Mutating a nanobody against an AraC/XylS-type helix-turn-helix protein

The target is an HTH araC/xylS-type domain-containing protein from an unclassified Sphingobacterium. The site spans several helices and adjoining loops and is rich in arginine.

Target sequence: MEIAYNSVKLSAHGVLSRYLTMLLQILGRQIVVDHVAAKQEEDDDKIRSFESLVDSHYAQQRYPSFYAEQLNISINYLNRICRKNRSTSCGTIIRGRILLESERLLYHTFKTVKEIAFELGFENVPYFSTFFKANKGMSPEEFRKNC

Starting nanobody, numbered sequentially along the chain: QVQLVESGGGLVQPGGSLRLSCAASGSFILSDLMGWYRQAPGKQRELVAHIFSGGGTGYADSVKGRFTISRDNAKNTVYLQMNSLKPEDTAVYYCNELDLERIDGRPEFIPDDDSWGQGTQVTVSS

In silico complex, binder last:
Amino acid sequence: MEIAYNSVKLSAHGVLSRYLTMLLQILGRQIVVDHVAAKQEEDDDKIRSFESLVDSHYAQQRYPSFYAEQLNISINYLNRICRKNRSTSCGTIIRGRILLESERLLYHTFKTVKEIAFELGFENVPYFSTFFKANKGMSPEEFRKNC
Amino acid sequence: QVQLVESGGGLVQPGGSLRLSCAASGSFILSDLMGWYRQAPGKQRELVAHIFSGGGTGYADSVKGRFTISRDNAKNTVYLQMNSLKPEDTAVYYCNELDLERIDGRPEFIPDDDSWGQGTQVTVSS
């Protein structure tokens, strides 16, 4: 069976070449997978760092530029990771944290609207009241009354 | 990236009305702070109205009393009702997400330069 002999035996060069080709393809796919995973992990770390900074600084720092500078990234990149990972802008996250604390203080304390405004870093009561009403649809006094 | 889609523009006579709409493509959720801009030929884009998610609004002096911005959070859409239209209102109208930044010691509205749509043309002519 002359044909059977030829079909069974592969040259050592042919076997080695096929094996090397397979290894290079596997290594190439793994490198691409590793790069994508590292990029996503970096973005996850940046978004968590951003949220931690907001939680620590929201009463003194209301603008995205401060947070972008602390993270050594551009505002545009910060917005991109916020949209990707939180479905919203970084400014919305910052304002949301201030608003959440406003509601908590109004609901859970007897602090005056003036005390709350200054605790949250607002220059005056009218500015705080305007901010709160624009975002909640009612004044801080109305919100407290309806709790 | 998000693509904002403006619609509702057209040709109208002075004193007429138009209602513009702005929606995001896909499943994007619009920001808590949105605005309408316009750009007349040879001019820079200018902010004409803004709206917060809670319904707080503001307007440029040139459109105050004639334009009304509104939003429907359930439909994820922002509107601009334009009444008593004048020839100087002729422009391409754009919506965008806004943020606040401190520039030269003052808070200013800043659009997201990565989110501009194609806009919708409004033409007011006799």
């Amino acid at each position: 069976m002359e044909i059977a002999y030829n079909s069974v035996k592969l040259s050592a060069h042919g076997v080695l070449s096929r094996y090397l080709t397979m290894l290079l393809q596997i290594l190439g796919r793994q490198i691409v997978v590793d790069h994508v995973a590292a990029k996503q992990e970096e973005d996850d770390d940046k978004i968590r760092s951003f949220e931690s900074l907001v939680d620590s600084h929201y009463a003194q720092q209301r603008y995205p530029s401060f947070y972008a500078e602390q993270l050594n990234i551009s505002i545009n990149y910060l917005n991109r990771i916020c949209r990707k990972n939180r479905s919203t802008s970084c400014g919305t996250i910052i304002r949301g944290r201030i608003l959440l604390e406003s509601e908590r203080l109004l609901y859970h304390t007897f602090k005056t609207v003036k005390e709350i405004a200054f605790e949250l870093g607002f220059e005056n009561v009218p500015y705080f009241s305007t901010f709160f009403k624009a975002n909640k649809g009612m004044s801080p006094e109305e919100f407290r009354k309806n709790c | 990236q998000v693509q904002l889609v403006e619609s509702g523009g057209g040709l109208v006579q002075p004193g007429g009305s138009l209602r513009l709409s702005c929606a995001a493509s896909g499943s994007f959720i619009l920001s808590d702070l949105m605005g309408w801009y316009r750009q007349a030929p040879g001019k820079q884009r200018e902010l004409v109205a803004h709206i917060f998610s809670g319904g707080g609004t503001g307007y440029a002096d040139s459109v105050k009393g004639r334009f009304t911005i509104s939003r429907d959070n359930a439909k994820n859409t922002v509107y601009l009702q334009m009444n008593s239209l004048k020839p100087e209102d002729t422009a391409v109208y754009y919506c965008n997400e806004l943020d606040l930044e401190r520039i030269d010691g003052r808070p200013e509205f800043i659009p997201d330069d990565d989110s501009w749509g194609q806009g919708t043309q409004v033409t007011v002519s006799s």

All structures here are computed, so every binding effect is a prediction, not a measurement. Initially, the binder's Asp32 and Asp99 pair with target Arg95, its Glu97 and Asp112 with Arg83, and its Asp114 with Arg80, while CDR2 meets target Ala134. Each variant is made from and compared with the template, the best design so far.

G54Q with E101M is predicted to make the binder far less sticky toward the target. No reliable pose emerges. In the template, Gly54 bonds backbone to backbone with target Ala134, and Glu101 hydrogen-bonds to target Ser65. Methionine cannot replace a carboxylate's bonds, but either mutation could be responsible.

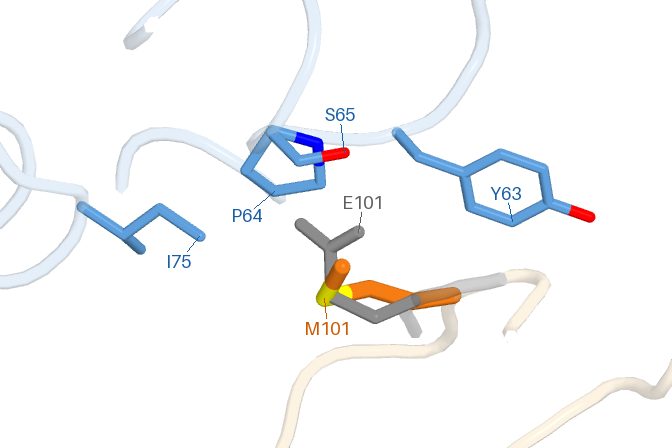
E101M overlaid on the template's pose near target Pro64 and Ser65, with the old side chain gray, the new orange and target residues blue. In every panel, a dashed line is a polar contact in that particular model; the text follows the consensus of the predictions, so the two can differ.

G54Q with L98Q greatly weakens computed binding. Again the binder cannot be placed confidently. Its Leu98 only grazes target Arg95 in the template, so suspicion falls on the shared G54Q, though neither variant isolates it.

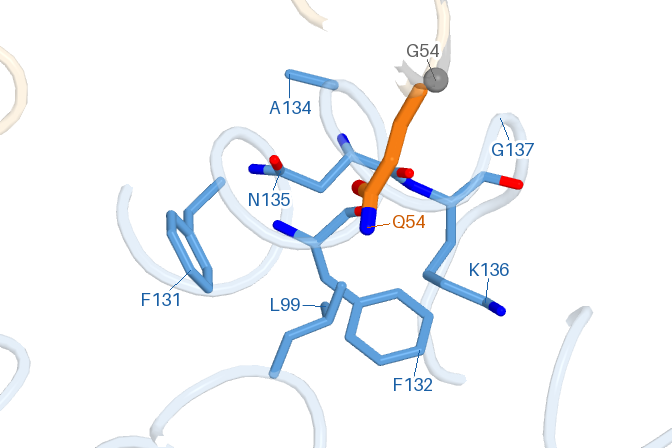
G54Q overlaid on the template's pose near target Ala134 and Asn135.

With D112N, the binder is expected to bind more tightly. The salt bridge to target Arg83 goes, and Asn112 merely brushes target Asn79, but the backbone of binder Ile29 now bonds to Arg83. Removing a competing charge may free that arginine to engage CDR1. D112N is carried forward.

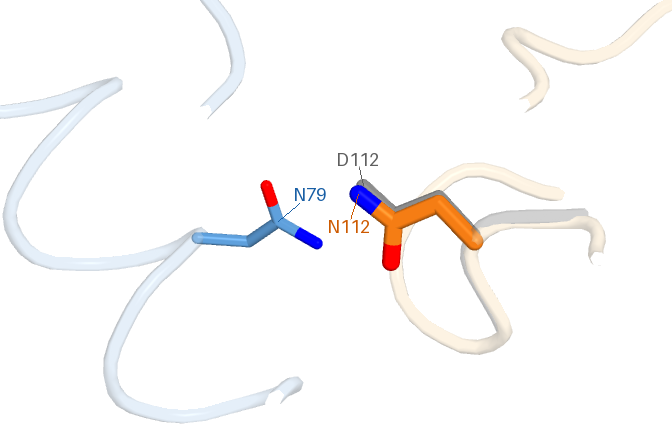
D112N near target Asn79, with the old binder overlaid on the new pose.

G58L with L100V renders the binder less sticky in the model. Binder position 58 makes no lasting contact either way, and valine rests on target Tyr63 as leucine does. Binder Arg102 loses its salt bridge to target Glu123, a possible cost, although it also escapes the like charge of target Arg62.

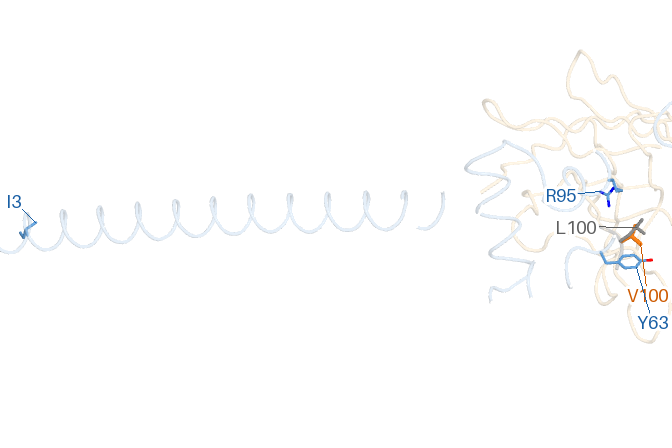
L100V near target Tyr63 and Arg95.

F52W with L100P strengthens predicted binding. Where binder Phe52 touches only target Ala134, the larger indole also reaches Arg95 and Asn135. Proline keeps the contact with target Tyr63 and may stiffen CDR3. Either could offset the loss of hydrogen bonds from binder Ser31 and Asp99 to target Thr92 and Gly91. Both mutations join the template.

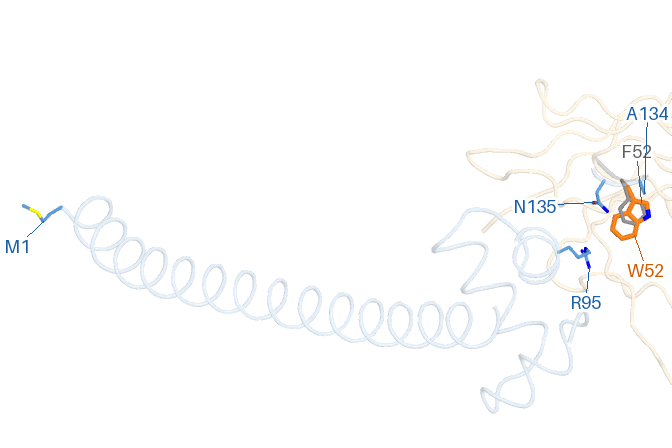
F52W near target Arg95, Ala134 and Asn135.

With E108Q, the binder is expected to hold about as tightly. Neither side chain steadily touches the target, so this charge seems to matter little. The template keeps Glu108.

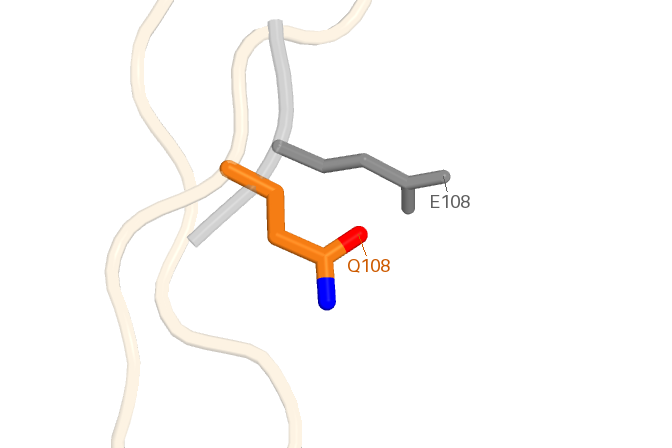
E108Q, with no target residue close enough to draw.

P100R with E101L is predicted to leave the binder much less sticky. No convincing pose remains. Leucine cannot reproduce glutamate's hydrogen bonds to target Ser65, and arginine brings positive charge toward a basic surface where proline lay against target Tyr63. Both are plausible liabilities.

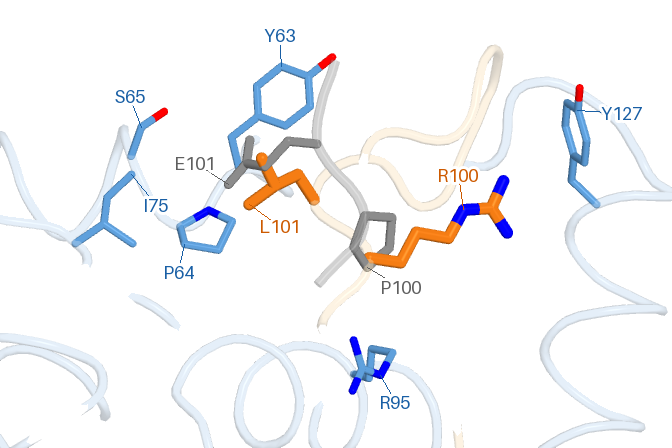
P100R and E101L near target Tyr63, Ser65 and Arg95.

G54R weakens modeled binding. Arginine keeps the backbone bond to target Ala134 and lies along Asn135, Lys136 and Gly137, but loses the backbone bond to Asn135. Binder Gly55 and Trp52 also let go of target Ala134 and Asn135, respectively. Glycine probably permits a close backbone fit that extra packing cannot replace, consistent with both G54Q variants.

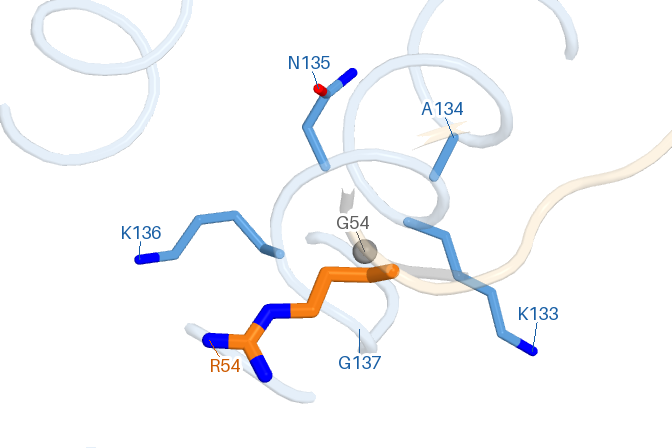
G54R near target Ala134, Asn135, Lys136 and Gly137.

With I29L and S31H, binding is expected to be far looser. Histidine hydrogen-bonds to target Ser89 and Thr92, which serine only skims. However, binder Phe28 and position 29 both lose target Arg83, and binder Asp32 loses its backbone bond to Thr92. The new bonds apparently do not pay for unseating CDR1.

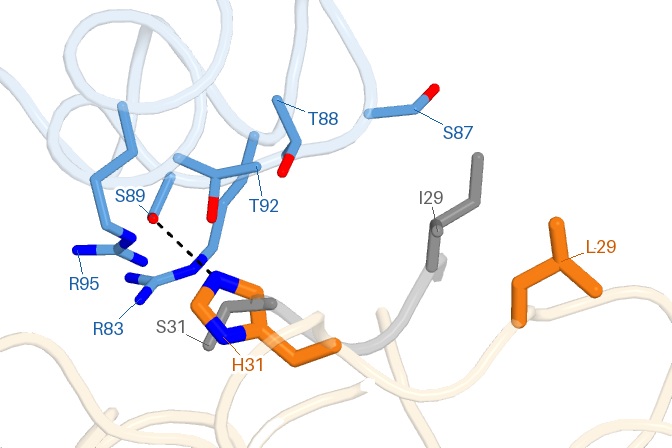
I29L and S31H near target Arg83, Ser89 and Thr92.

W52F with D114H makes the modeled binder far less sticky. Phenylalanine retreats to target Ala134 alone, while histidine trades the salt bridge with target Arg80 for contact with Asn76. Packing and charge pairing suffer together, so their shares cannot be separated.

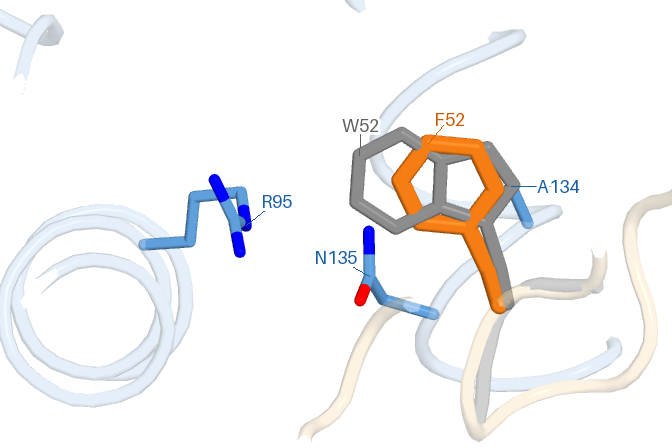
W52F near target Arg95, Ala134 and Asn135.

L33Y with G56L sharply weakens predicted binding. Tyrosine settles against target Arg95, which binder Leu33 hardly reaches, and position 56 loses its faint touch on target Ala134. Binder Trp52 shifts from target Arg95 and Asn135 to Thr130 and Phe131, perhaps displaced by the tyrosine, and binder Ile29 releases target Arg83.

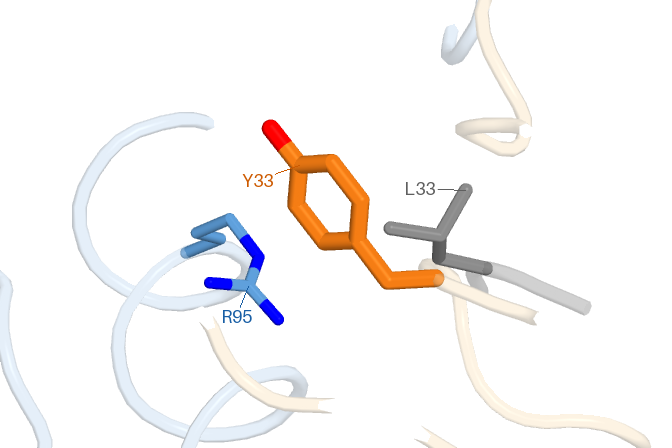
L33Y near target Arg95.

With W52G and D99Y, the binder is expected to bind much less tightly. Its placement becomes uncertain. The pair removes both the indole lying against target Arg95 and a carboxylate paired with it, which plausibly undermines that anchor.

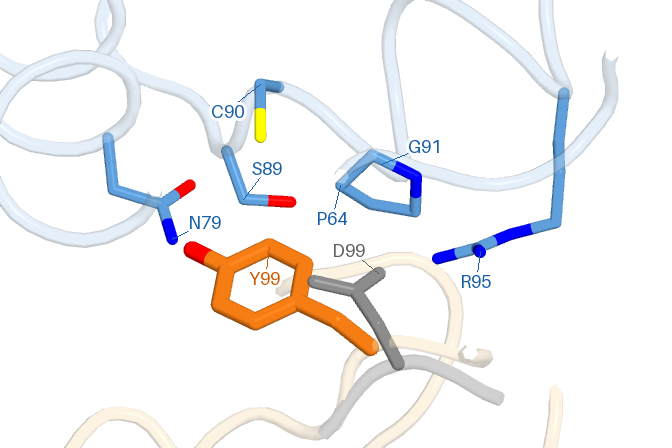
D99Y overlaid on the template's pose near target Pro64, Gly91 and Arg95.

I29V leaves the binder about as sticky in the model. Position 29 bonds to target Arg83 through its backbone, which valine does just as isoleucine does. The template is unchanged.

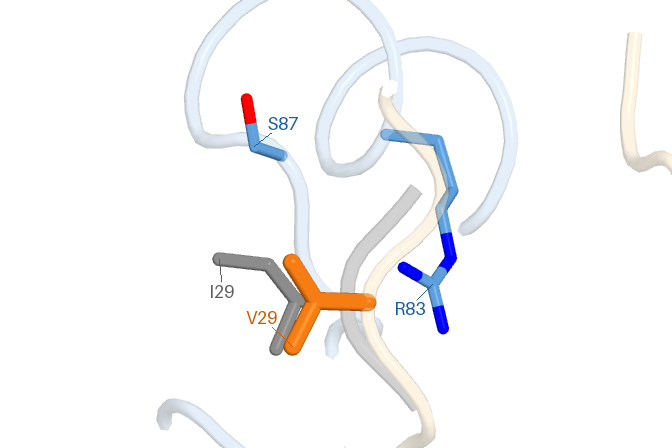
I29V near target Arg83 and Ser87.

S27A with D32I greatly weakens computed binding. No dependable pose results. Template Ser27 scarcely meets target Ser87, whereas Asp32 hydrogen-bonds to target Thr92 and pairs with Arg95. Putting a hydrocarbon into that polar network is the likelier cause.

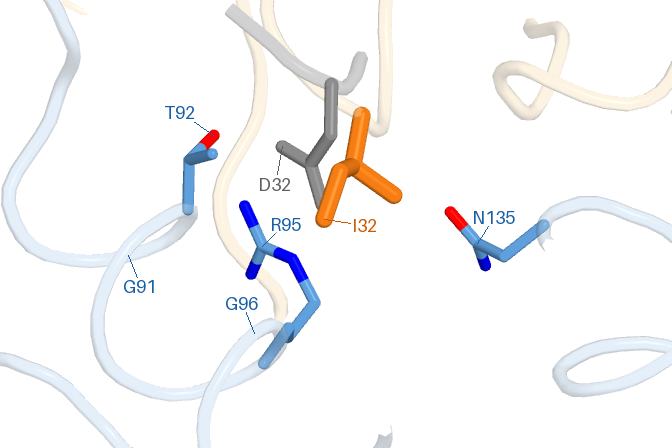
D32I near target Thr92 and Arg95.

With I29T and P107E, tighter binding is expected. Threonine preserves the backbone bond to target Arg83. Pro107 has no steady contact in the template, but glutamate lies against target Tyr63 and hydrogen-bonds to it and Tyr127. That suggests P107E contributes, though it is not tested alone. Both mutations are carried forward.

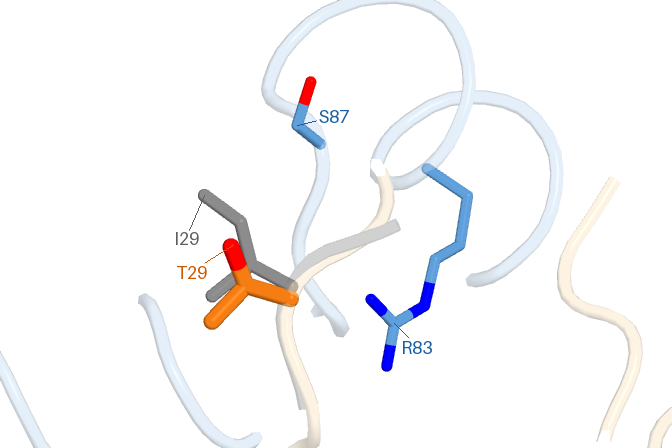
I29T near target Arg83 and Ser87.

T29Y with D99H is predicted to render the binder far less sticky. Tyrosine retains the backbone bond to target Arg83. Histidine contacts target Pro64 and Ile75 but forfeits the salt bridge to Arg95, probably the main cost. Binder Ser53 also loses its bond to target Asn135.

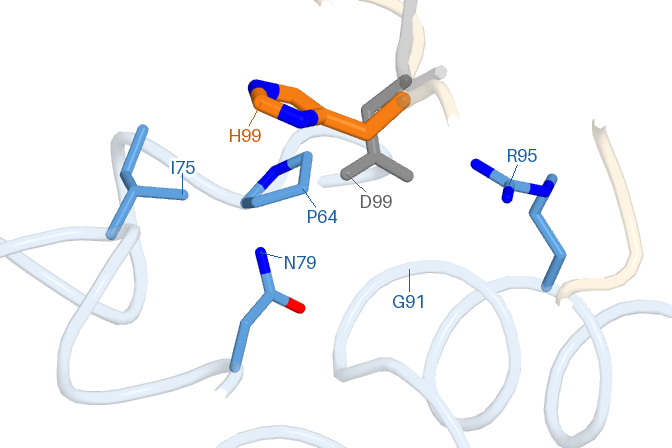
D99H near target Pro64, Ile75 and Arg95.

P100V with R102N leaves modeled binding roughly as is. Both positions still rest on target Tyr63. Asparagine gives up arginine's hydrogen bond to that tyrosine and its salt bridge to target Glu123, but relieves repulsion from target Arg62, so the effects may cancel. The template stays.

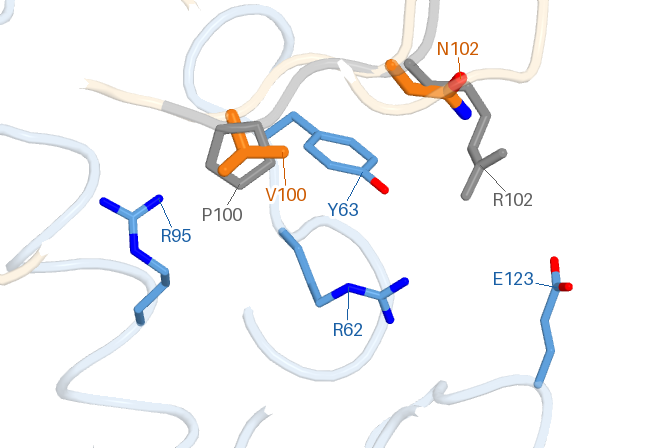
P100V and R102N near target Arg62, Tyr63 and Glu123.

With E101I and R102W, the binder is expected to hold far less tightly. Isoleucine loses the hydrogen bonds to target Ser65, and tryptophan keeps only packing against target Tyr63. Since the previous variant tolerates losing binder Arg102's polar contacts, Glu101 looks the more important loss.

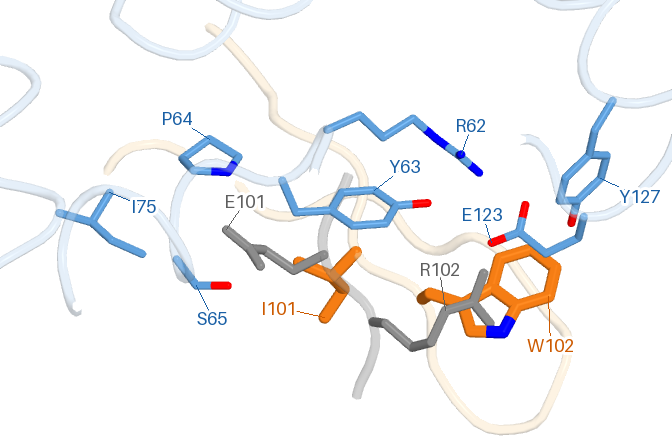
E101I and R102W near target Tyr63, Ser65 and Glu123.

The best design overall carries I29T, F52W, L100P, P107E and D112N. It is predicted to bind far better than the start, with a confidently modeled interface.

Final sequence: QVQLVESGGGLVQPGGSLRLSCAASGSFTLSDLMGWYRQAPGKQRELVAHIWSGGGTGYADSVKGRFTISRDNAKNTVYLQMNSLKPEDTAVYYCNELDPERIDGREEFIPNDDSWGQGTQVTVSS

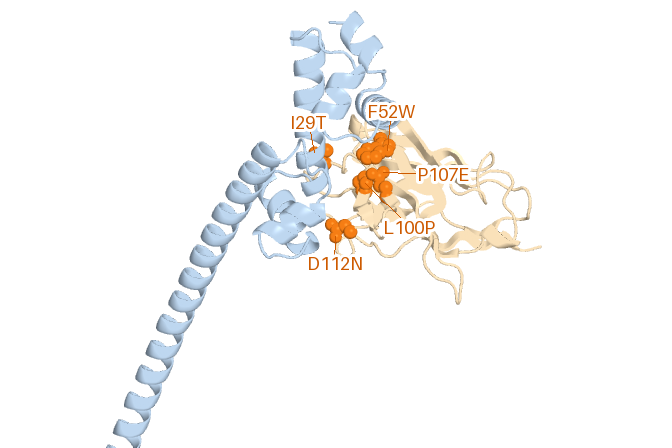
The final complex, with the target pale blue, the binder pale orange and the mutated side chains as orange spheres.

The predictions favor a binder with well-placed carboxylates: Asp32 and Asp99 for target Arg95, Glu97 for Arg83, Asp114 for Arg80, Glu101 for Ser65, and Glu107 for Tyr63 and Tyr127. Placement seems to matter more than total charge, since neutral asparagine is preferred at binder position 112.

They also favor a broad aromatic at binder position 52, glycine at 54 for backbone pairing with target Ala134, and a compact nonpolar residue such as proline at 100. Binder position 29 accepts isoleucine, valine or threonine, with its backbone and neighboring Phe28 holding target Arg83. Although much of the evidence comes from paired mutations, the models argue against replacing the binder's acids at 32, 99 and 101 with hydrophobic or aromatic residues, or adding bulk to CDR1 and CDR2 that gains contacts at the expense of backbone hydrogen bonds.